Designing a minibinder against a bacterial DUF4288 protein

The target was a bacterial DUF4288 domain-containing protein, or possibly one domain of it. Its binding site consisted mainly of β-strands and their adjoining loops.

Target sequence: MNSYSVRCIFEVPKEHSNKSAFLYEERITIWRAKDIDEAIDKAAEEAEIYADSNSLSYTGLAQAYWMFTKTDLDGVEVFSLMRESGLKTDDYLDAFFSTGNERQKGMDLPEPL

Starting binder, 71 residues: VPEPRLIILTATNDRGREEVAVIRHVHVEVAIEAIAQHQAGDLYTGPDSTVRVEVEVDGEPYDTIIFERRR

Modelled complex:
């Protein structure tokens, strides 16, 4: 078992926004998992529950890092930031969260068998 | 009952682009590593790029973390 951090991105539906700009949330959670793929799966499952409970839409993006610091934390949020943008979801994700070097699980990723 | 501590992370890449994160959290070391890793991922400029993260806790210098991406 290892510790992982996973970043997930959410969008606020227009009916819950009182601005003409789009509103997004960046959220980082901590997980116990056997590998990075399990950590992403746990975080993505929690992200759907989180989005439903908070009237958000989960974008499907998940970016994970293995942590040197070991902790018993499992499913704990350590960061949340709301950001306004004029960019639609795909352009927003590409502009701010597409680096090519992280493990990612996005809406366009192939399903595993 | 531990109180959340104020953590400020200032990440700067080798081209001078900067990201700042401000958070209050009880799990200081975990929050620092997680946020700093994602800041570095955002700021890498290509092969052999570096990102420097300066960390303050409760207004005091706490750590400096250097991230390097190599080919």
């Amino acid at each position: 078992m290892n510790s992982y951090s996973v970043r997930c991105i959410f969008e606020v539906p227009k009916e819950h926004s009182n601005k003409s700009a789009f509103l997004y949330e960046e959220r980082i959670t901590i997980w116990r998992a056997k590998d990075i793929d399990e950590a992403i799966d746990k975080a993505a499952e929690e992200a759907e529950i989180y989005a439903d409970s908070n009237s958000l839409s989960y974008t499907g993006l998940a970016q994970a890092y293995w942590m040197f610091t070991k902790t018993d934390l499992d499913g704990v949020e350590v960061f949340s930031l709301m950001r306004e943008s004029g960019l639609k979801t795909d352009d927003y994700l590409d502009a701010f969260f597409s680096t090519g070097n992280e493990r990612q699980k996005g809406m366009d990723l192939p399903e595993p068998l | 009952v531990p109180e959340p501590r104020l953590i400020i992370l200032t990440a700067t890449n080798d081209r001078g682009r900067e990201e700042v994160a401000v958070i209050r959290h009880v799990h200081v070391e975990v929050a620092i590593e997680a946020i700093a890793q994602h800041q570095a991922g955002d700021l890498y400029t290509g092969p052999d790029s570096t990102v420097r993260v300066e960390v303050e806790v409760d207004g005091e210098p706490y750590d400096t973390i250097i991230f390097e991406r190599r080919r």

The binder initially met the site chiefly through its second strand and its helix. Each variant was made from, and compared with, the best design so far, called the incumbent. All structures and outcomes here came from computation, not measurement.

1. The Ala31Asp/Ala34Trp variant was predicted to bind far less tightly than the starting design. Both helix alanines had lightly touched target Val78, with Ala34 also near target Ile28, Ile30 and Met67. Neither replacement kept a steady contact, and the binder adopted a different pose. Charge or bulk probably fitted poorly against this nonpolar patch, although the two effects could not be separated.

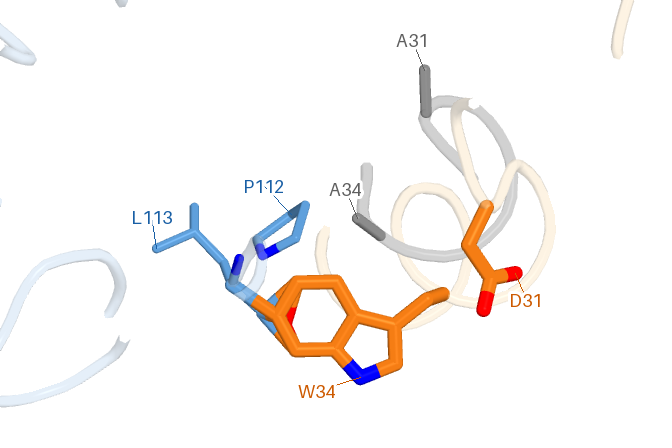
Ala31Asp/Ala34Trp near target Pro112 and Leu113, with the old binder laid onto the new pose, old side chains gray, new ones orange and target residues blue. Throughout, dashed lines are the polar contacts of just the one model drawn; some don't hold up in repeat predictions, and the text doesn't count them.

2. With Ala34Lys, the binder fell far short of the incumbent in predicted binding. No reliable pose emerged. Together with the tryptophan result, this suggested that the largely hydrophobic space around binder position 34 had room only for a small side chain.

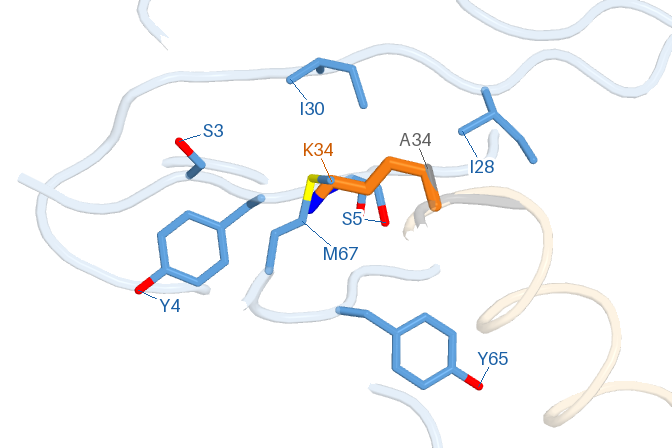
Ala34Lys laid onto the earlier pose, near target Ser5, Ile28, Ile30 and Met67.

3. When Ala31Gly/Arg69Tyr was introduced, the computed verdict was impaired binding. Glycine, like alanine, only grazed target Val78. On the binder's fourth strand, Arg69 had hydrogen-bonded to and lain against target Asn101, which tyrosine scarcely reached. Either that loss or glycine's tendency to loosen a helix could have been responsible.

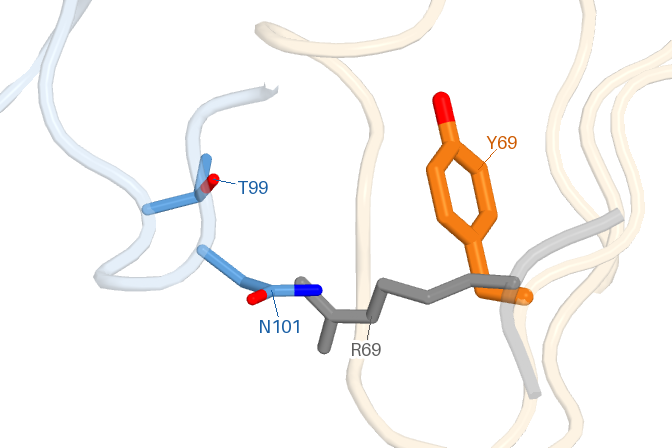
Arg69Tyr near target Thr99 and Asn101.

4. Ile23Gln strengthened the predicted interaction. On the binder's second strand, glutamine preserved isoleucine's packing against target Val78 and Phe79 and added a hydrogen bond to the Val78 backbone. Its methylene groups could apparently cover the nonpolar surface while its amide reached the main chain. Binder Asp42 also no longer lay close to the like-charged target Glu26. This variant became the incumbent.

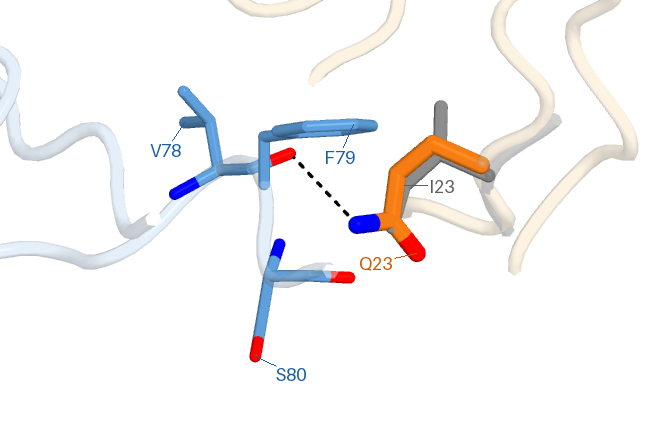
Ile23Gln beside target Val78, Phe79 and Ser80.

5. Taken together, Gln23Met/His27Phe/Ala31Val appeared to disfavor binding strongly in the model. Methionine retained target Phe79 but lost both the packing and the hydrogen bond at Val78. Phe27 rested on target Leu73 as histidine had, and Val31 now packed against Val78, while binder Val30 lost Leu73. The added hydrophobic bulk evidently did not compensate.

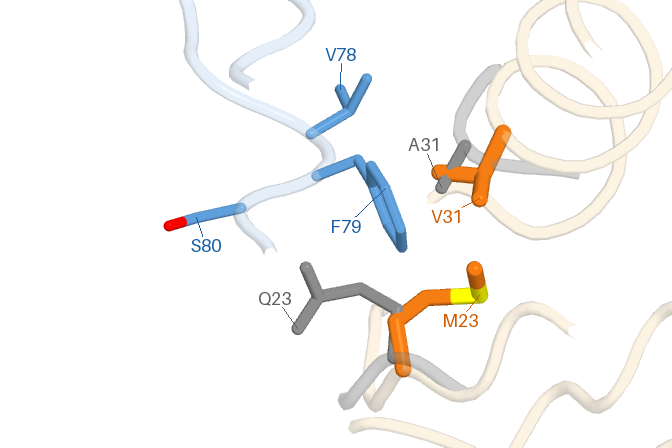
Gln23Met and Ala31Val beside target Val78, Phe79 and Ser80.

6. The Asp14Glu/Gln39Leu/Phe67Tyr variant was expected to bind more tightly than the incumbent. These positions, in a loop, the helix and the fourth strand respectively, had no steady target contact before or after, so the contacts did not explain the gain. All three substitutions were carried forward.

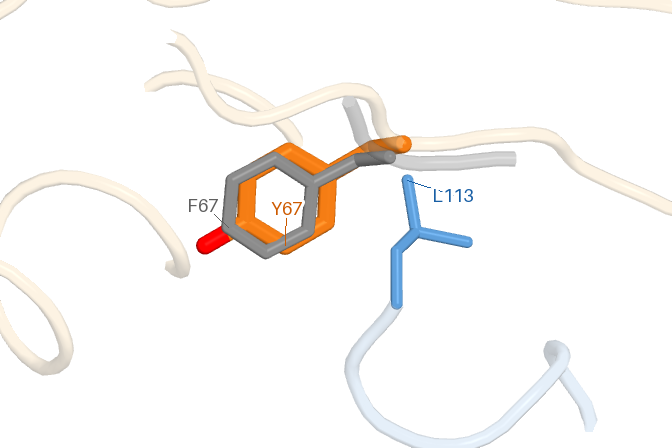
Phe67Tyr near target Leu113.

7. With Glu14Asp/Gln23Thr/Tyr67Phe, the binder underperformed the incumbent in the prediction. Neither reversion, at position 14 or 67, involved a steady contact. In the incumbent, Gln23 had packed against target Val78 and Phe79, though now without its hydrogen bond; threonine made that bond but lost the packing. A hydrogen bond alone may have been insufficient, but the reversions could also have contributed.

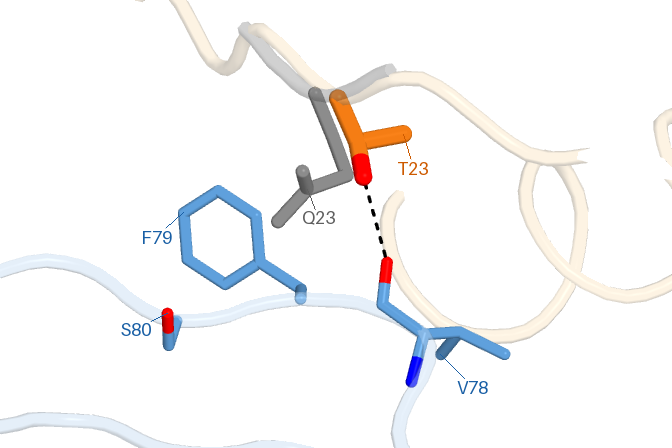
Gln23Thr beside target Val78, Phe79 and Ser80.

8. Introducing Gln37Phe/Ile66Leu/Tyr67Asp severely impaired modelled binding. From the helix, Gln37 had hydrogen-bonded to target Ser5 and the Trp66 backbone. Phenylalanine kept the packing against target Tyr65 and reached Phe68, but its ring could form neither bond. Binder Leu66 lost isoleucine's contact with target Leu113, Asp67 made no steady contact, and the pose shifted.

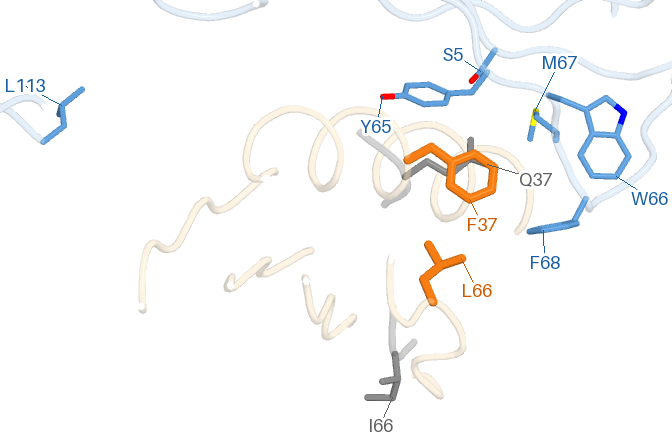
Gln37Phe and Ile66Leu with target Ser5, Tyr65, Trp66, Phe68 and Leu113.

9. Ala21Tyr/Asp42Glu/Tyr44Lys greatly weakened the predicted interaction. Tyr21 packed against target Phe79, as alanine had. Glu42 kept the salt bridge to target Arg7 and reached Arg83 and Phe97, but lay near Glu26, as Asp42 again did in the incumbent. In the loop after the helix, Lys44 lost tyrosine's contact with target Leu109. Binder Val30 and Tyr67 gained packing, while Gln23 and Glu33 lost some. An extra salt bridge thus did not guarantee a better design.

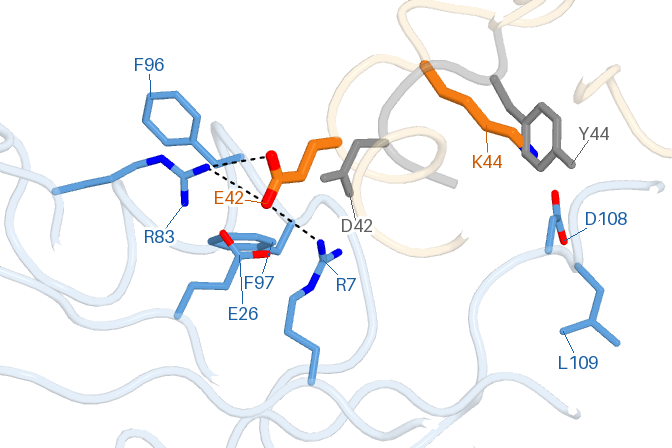
Asp42Glu and Tyr44Lys with target Arg7, Glu26, Arg83, Phe97 and Leu109.

10. As a pair, His25Ala/Tyr44Phe appeared to favor binding in the model. Alanine gave up histidine's hydrogen bond to the target Glu77 backbone and its packing against Val78, but binder Gln23 regained its bond to Val78. Phe44, lacking the hydroxyl, covered target Pro110 as well as Leu109. Binder Ala40 and Glu68 gained contacts with target Leu109 and Leu113 respectively, while His38 lost target Gln63. Closer seating against the target's C-terminal tail was a plausible explanation. Both substitutions entered the incumbent.

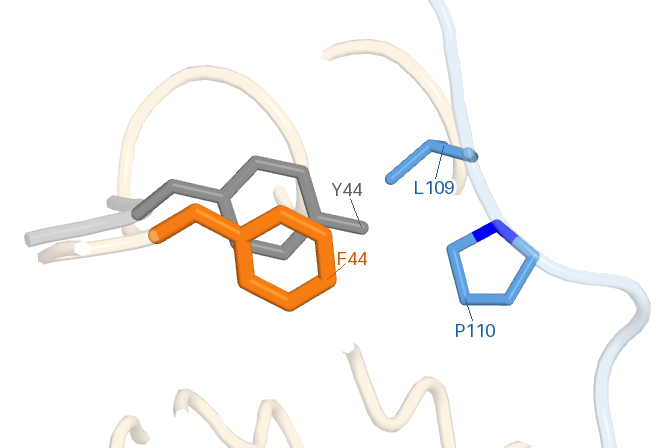
Tyr44Phe beside target Leu109 and Pro110.

11. The Asp42Glu/Ile65Leu/Glu68Asp variant was predicted to bind much less tightly. Glu42 preserved the salt bridge to target Arg7 and added packing there. On the fourth strand, however, Leu65 lost target Pro112 and the shorter Asp68 lost Leu113. Binder Gln37, Ala40 and Phe44 also shed contacts with the tail, suggesting that its fit was sensitive even to conservative changes.

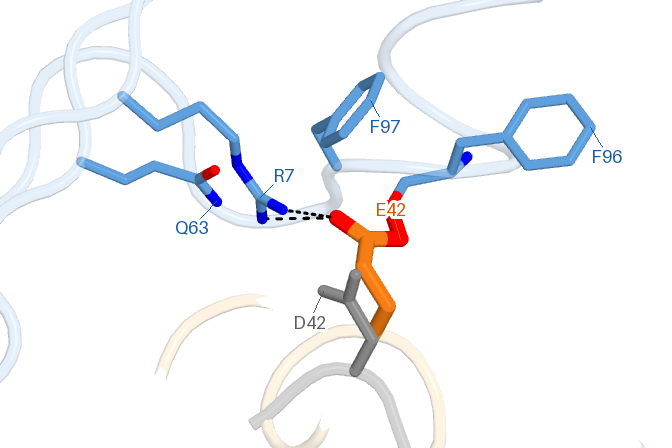
Asp42Glu with target Arg7, Gln63, Phe96 and Phe97.

12. With Thr12Val/Gln23Val/Phe44Tyr, predicted binding fell well below that of the incumbent. Position 12, on the first strand, had no steady contact either way. Val23 kept target Phe79 but neither reached Val78 nor bonded to it, and Tyr44 lost target Pro110. Binder His38 recovered target Gln63, but Ala31 lost Val78, and Gln37 and Ala40 lost Leu109. Both nonpolar patches were therefore less well covered.

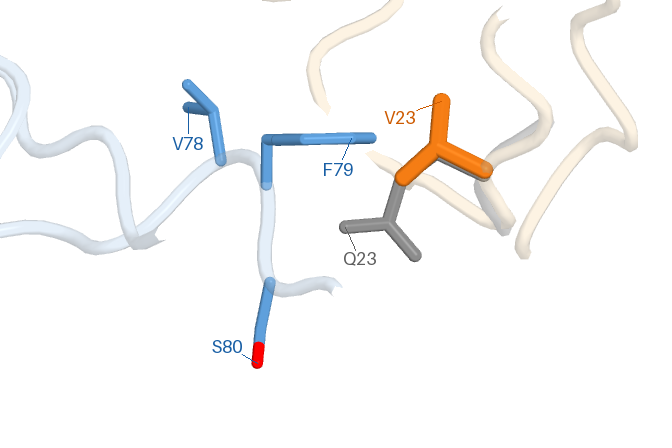
Gln23Val beside target Val78, Phe79 and Ser80.

13. When Gly41Ala/Glu68Arg was introduced, the computed result was poorer binding. Gly41 in the helix had lightly touched target Tyr65 and Leu109, and alanine packed against Tyr65. Arg68 lost glutamate's contact with target Leu113 and only brushed Pro110. Binder Ala40 lost target Leu109, and Arg69 lost a hydrogen bond to the target Asp108 backbone. Either substitution might have displaced the tail.

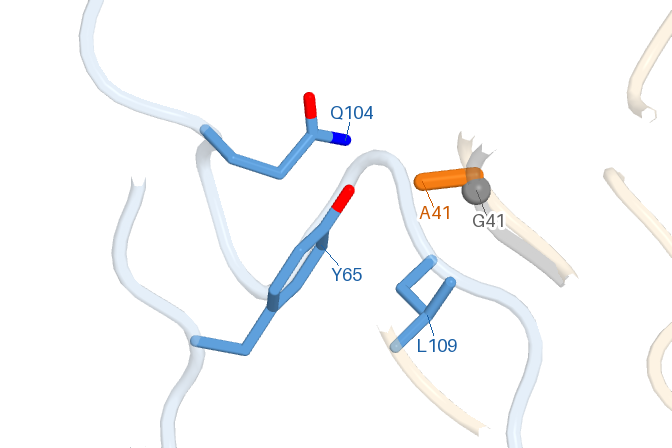
Gly41Ala with target Tyr65, Gln104 and Leu109.

14. Glu33Met sharply weakened the predicted interaction. Glu33, in the helix, had lain against the target loop from Met67 to Thr69, hydrogen-bonding to the backbone of Phe68 and Thr69 and to the Thr69 side chain. With methionine, no dependable pose was found. It was similar in size but lacked the carboxylate, which suggested that those bonds anchored the helix.

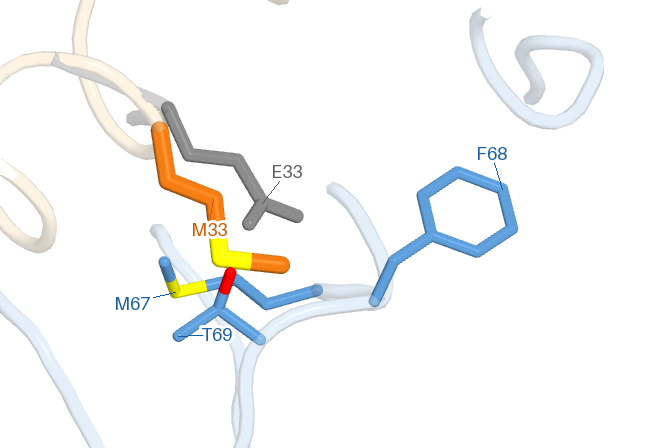
Glu33Met laid onto the earlier pose, beside target Met67, Phe68 and Thr69.

15. In combination, Val30Tyr/Gln37Glu appeared strongly unfavorable to modelled binding. Binder Tyr30 kept target Thr71 and Leu73 but exchanged Ile30 for Thr69. Glu37 still bonded to target Ser5 and gained Met67, but lost the Trp66 backbone bond, perhaps because a carboxylate cannot donate hydrogen bonds as an amide does. Binder Ala34 and His38 gained contacts, while Ala40 and Arg69 lost theirs with the tail.

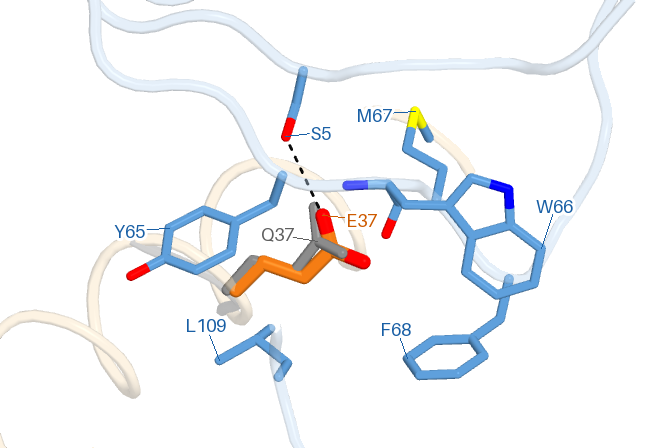
Gln37Glu with target Ser5, Tyr65, Trp66, Met67 and Leu109.

16. The Gln23Asp/Glu33Asp/Ile65Pro variant was expected to bind far more weakly. Asp33 reproduced glutamate's contacts with the target loop, so the cause may have lain elsewhere. Asp23 kept only target Phe79, and Pro65, a poor residue for a strand, lost target Pro112. Binder Ala31, Gln37 and Ala40 also lost their contacts with target Val78, Ser5 and Leu109 respectively.

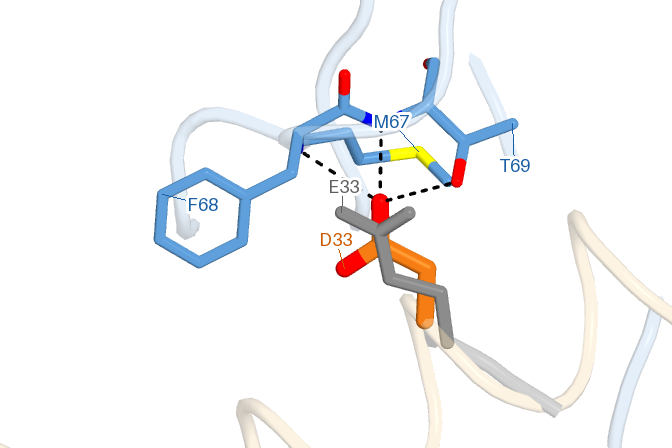
Glu33Asp beside target Met67, Phe68 and Thr69.

17. With Gln23Gly/Tyr67Phe, the binder ranked far below the incumbent in predicted binding. Glycine lost target Val78 and merely skimmed Phe79. Binder Tyr67 by this stage packed against target Leu109 and Pro112, whereas phenylalanine kept only Leu109. Binder Gln37 lost its bond to target Ser5, and Ala40 and Arg69 lost the tail. Removing the glutamine side chain probably mattered, but its effect was not isolated.

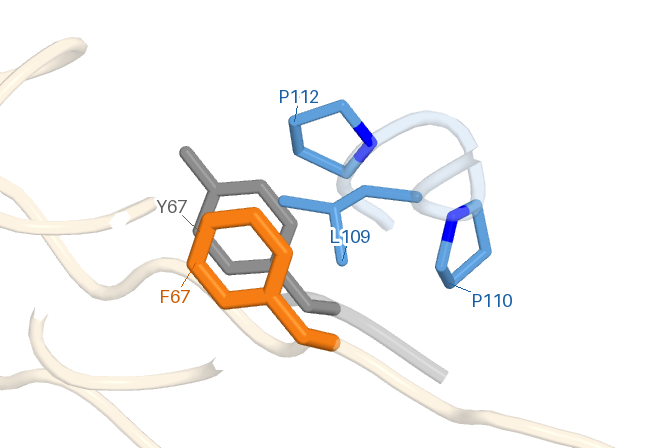
Tyr67Phe with target Leu109, Pro110 and Pro112.

The best design overall was variant 10, carrying Asp14Glu/Ile23Gln/His25Ala/Gln39Leu/Tyr44Phe/Phe67Tyr. It was predicted to bind far better than the starting design, and its interface was modelled with confidence.

Final binder: VPEPRLIILTATNERGREEVAVQRAVHVEVAIEAIAQHLAGDLFTGPDSTVRVEVEVDGEPYDTIIYERRR

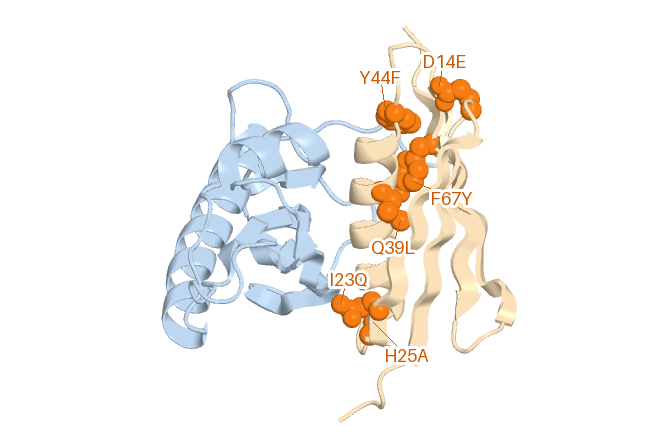
The final complex, with the target pale blue, the binder pale orange and side chains that differ from the start as orange spheres.

Against this target, the predictions favored hydrogen bonds to exposed backbone, surrounded by close nonpolar packing. Single substitutions gave the clearest evidence: glutamine at binder position 23 for target Val78 and Phe79, a carboxylate at 33 for the target Met67–Thr69 loop, and a small residue at 34. The favored helix also placed Val30 against target Ile30 and Leu73, the Gln37 amide at target Ser5 and Trp66, His38 at target Ser5 and Tyr65, and Asp42 opposite target Arg7. Binder Ala40, Phe44 and residues 65 to 69 held the target's tail, mostly through nonpolar and aromatic packing, although these preferences came from combined substitutions.

The predictions argued against long or bulky side chains at binder position 34 and against removing the carboxylate at 33. Less conclusively, they disfavored replacing the amides at 23 and 37, or any change that loosened contact with target Leu109, Pro110, Pro112 and Leu113.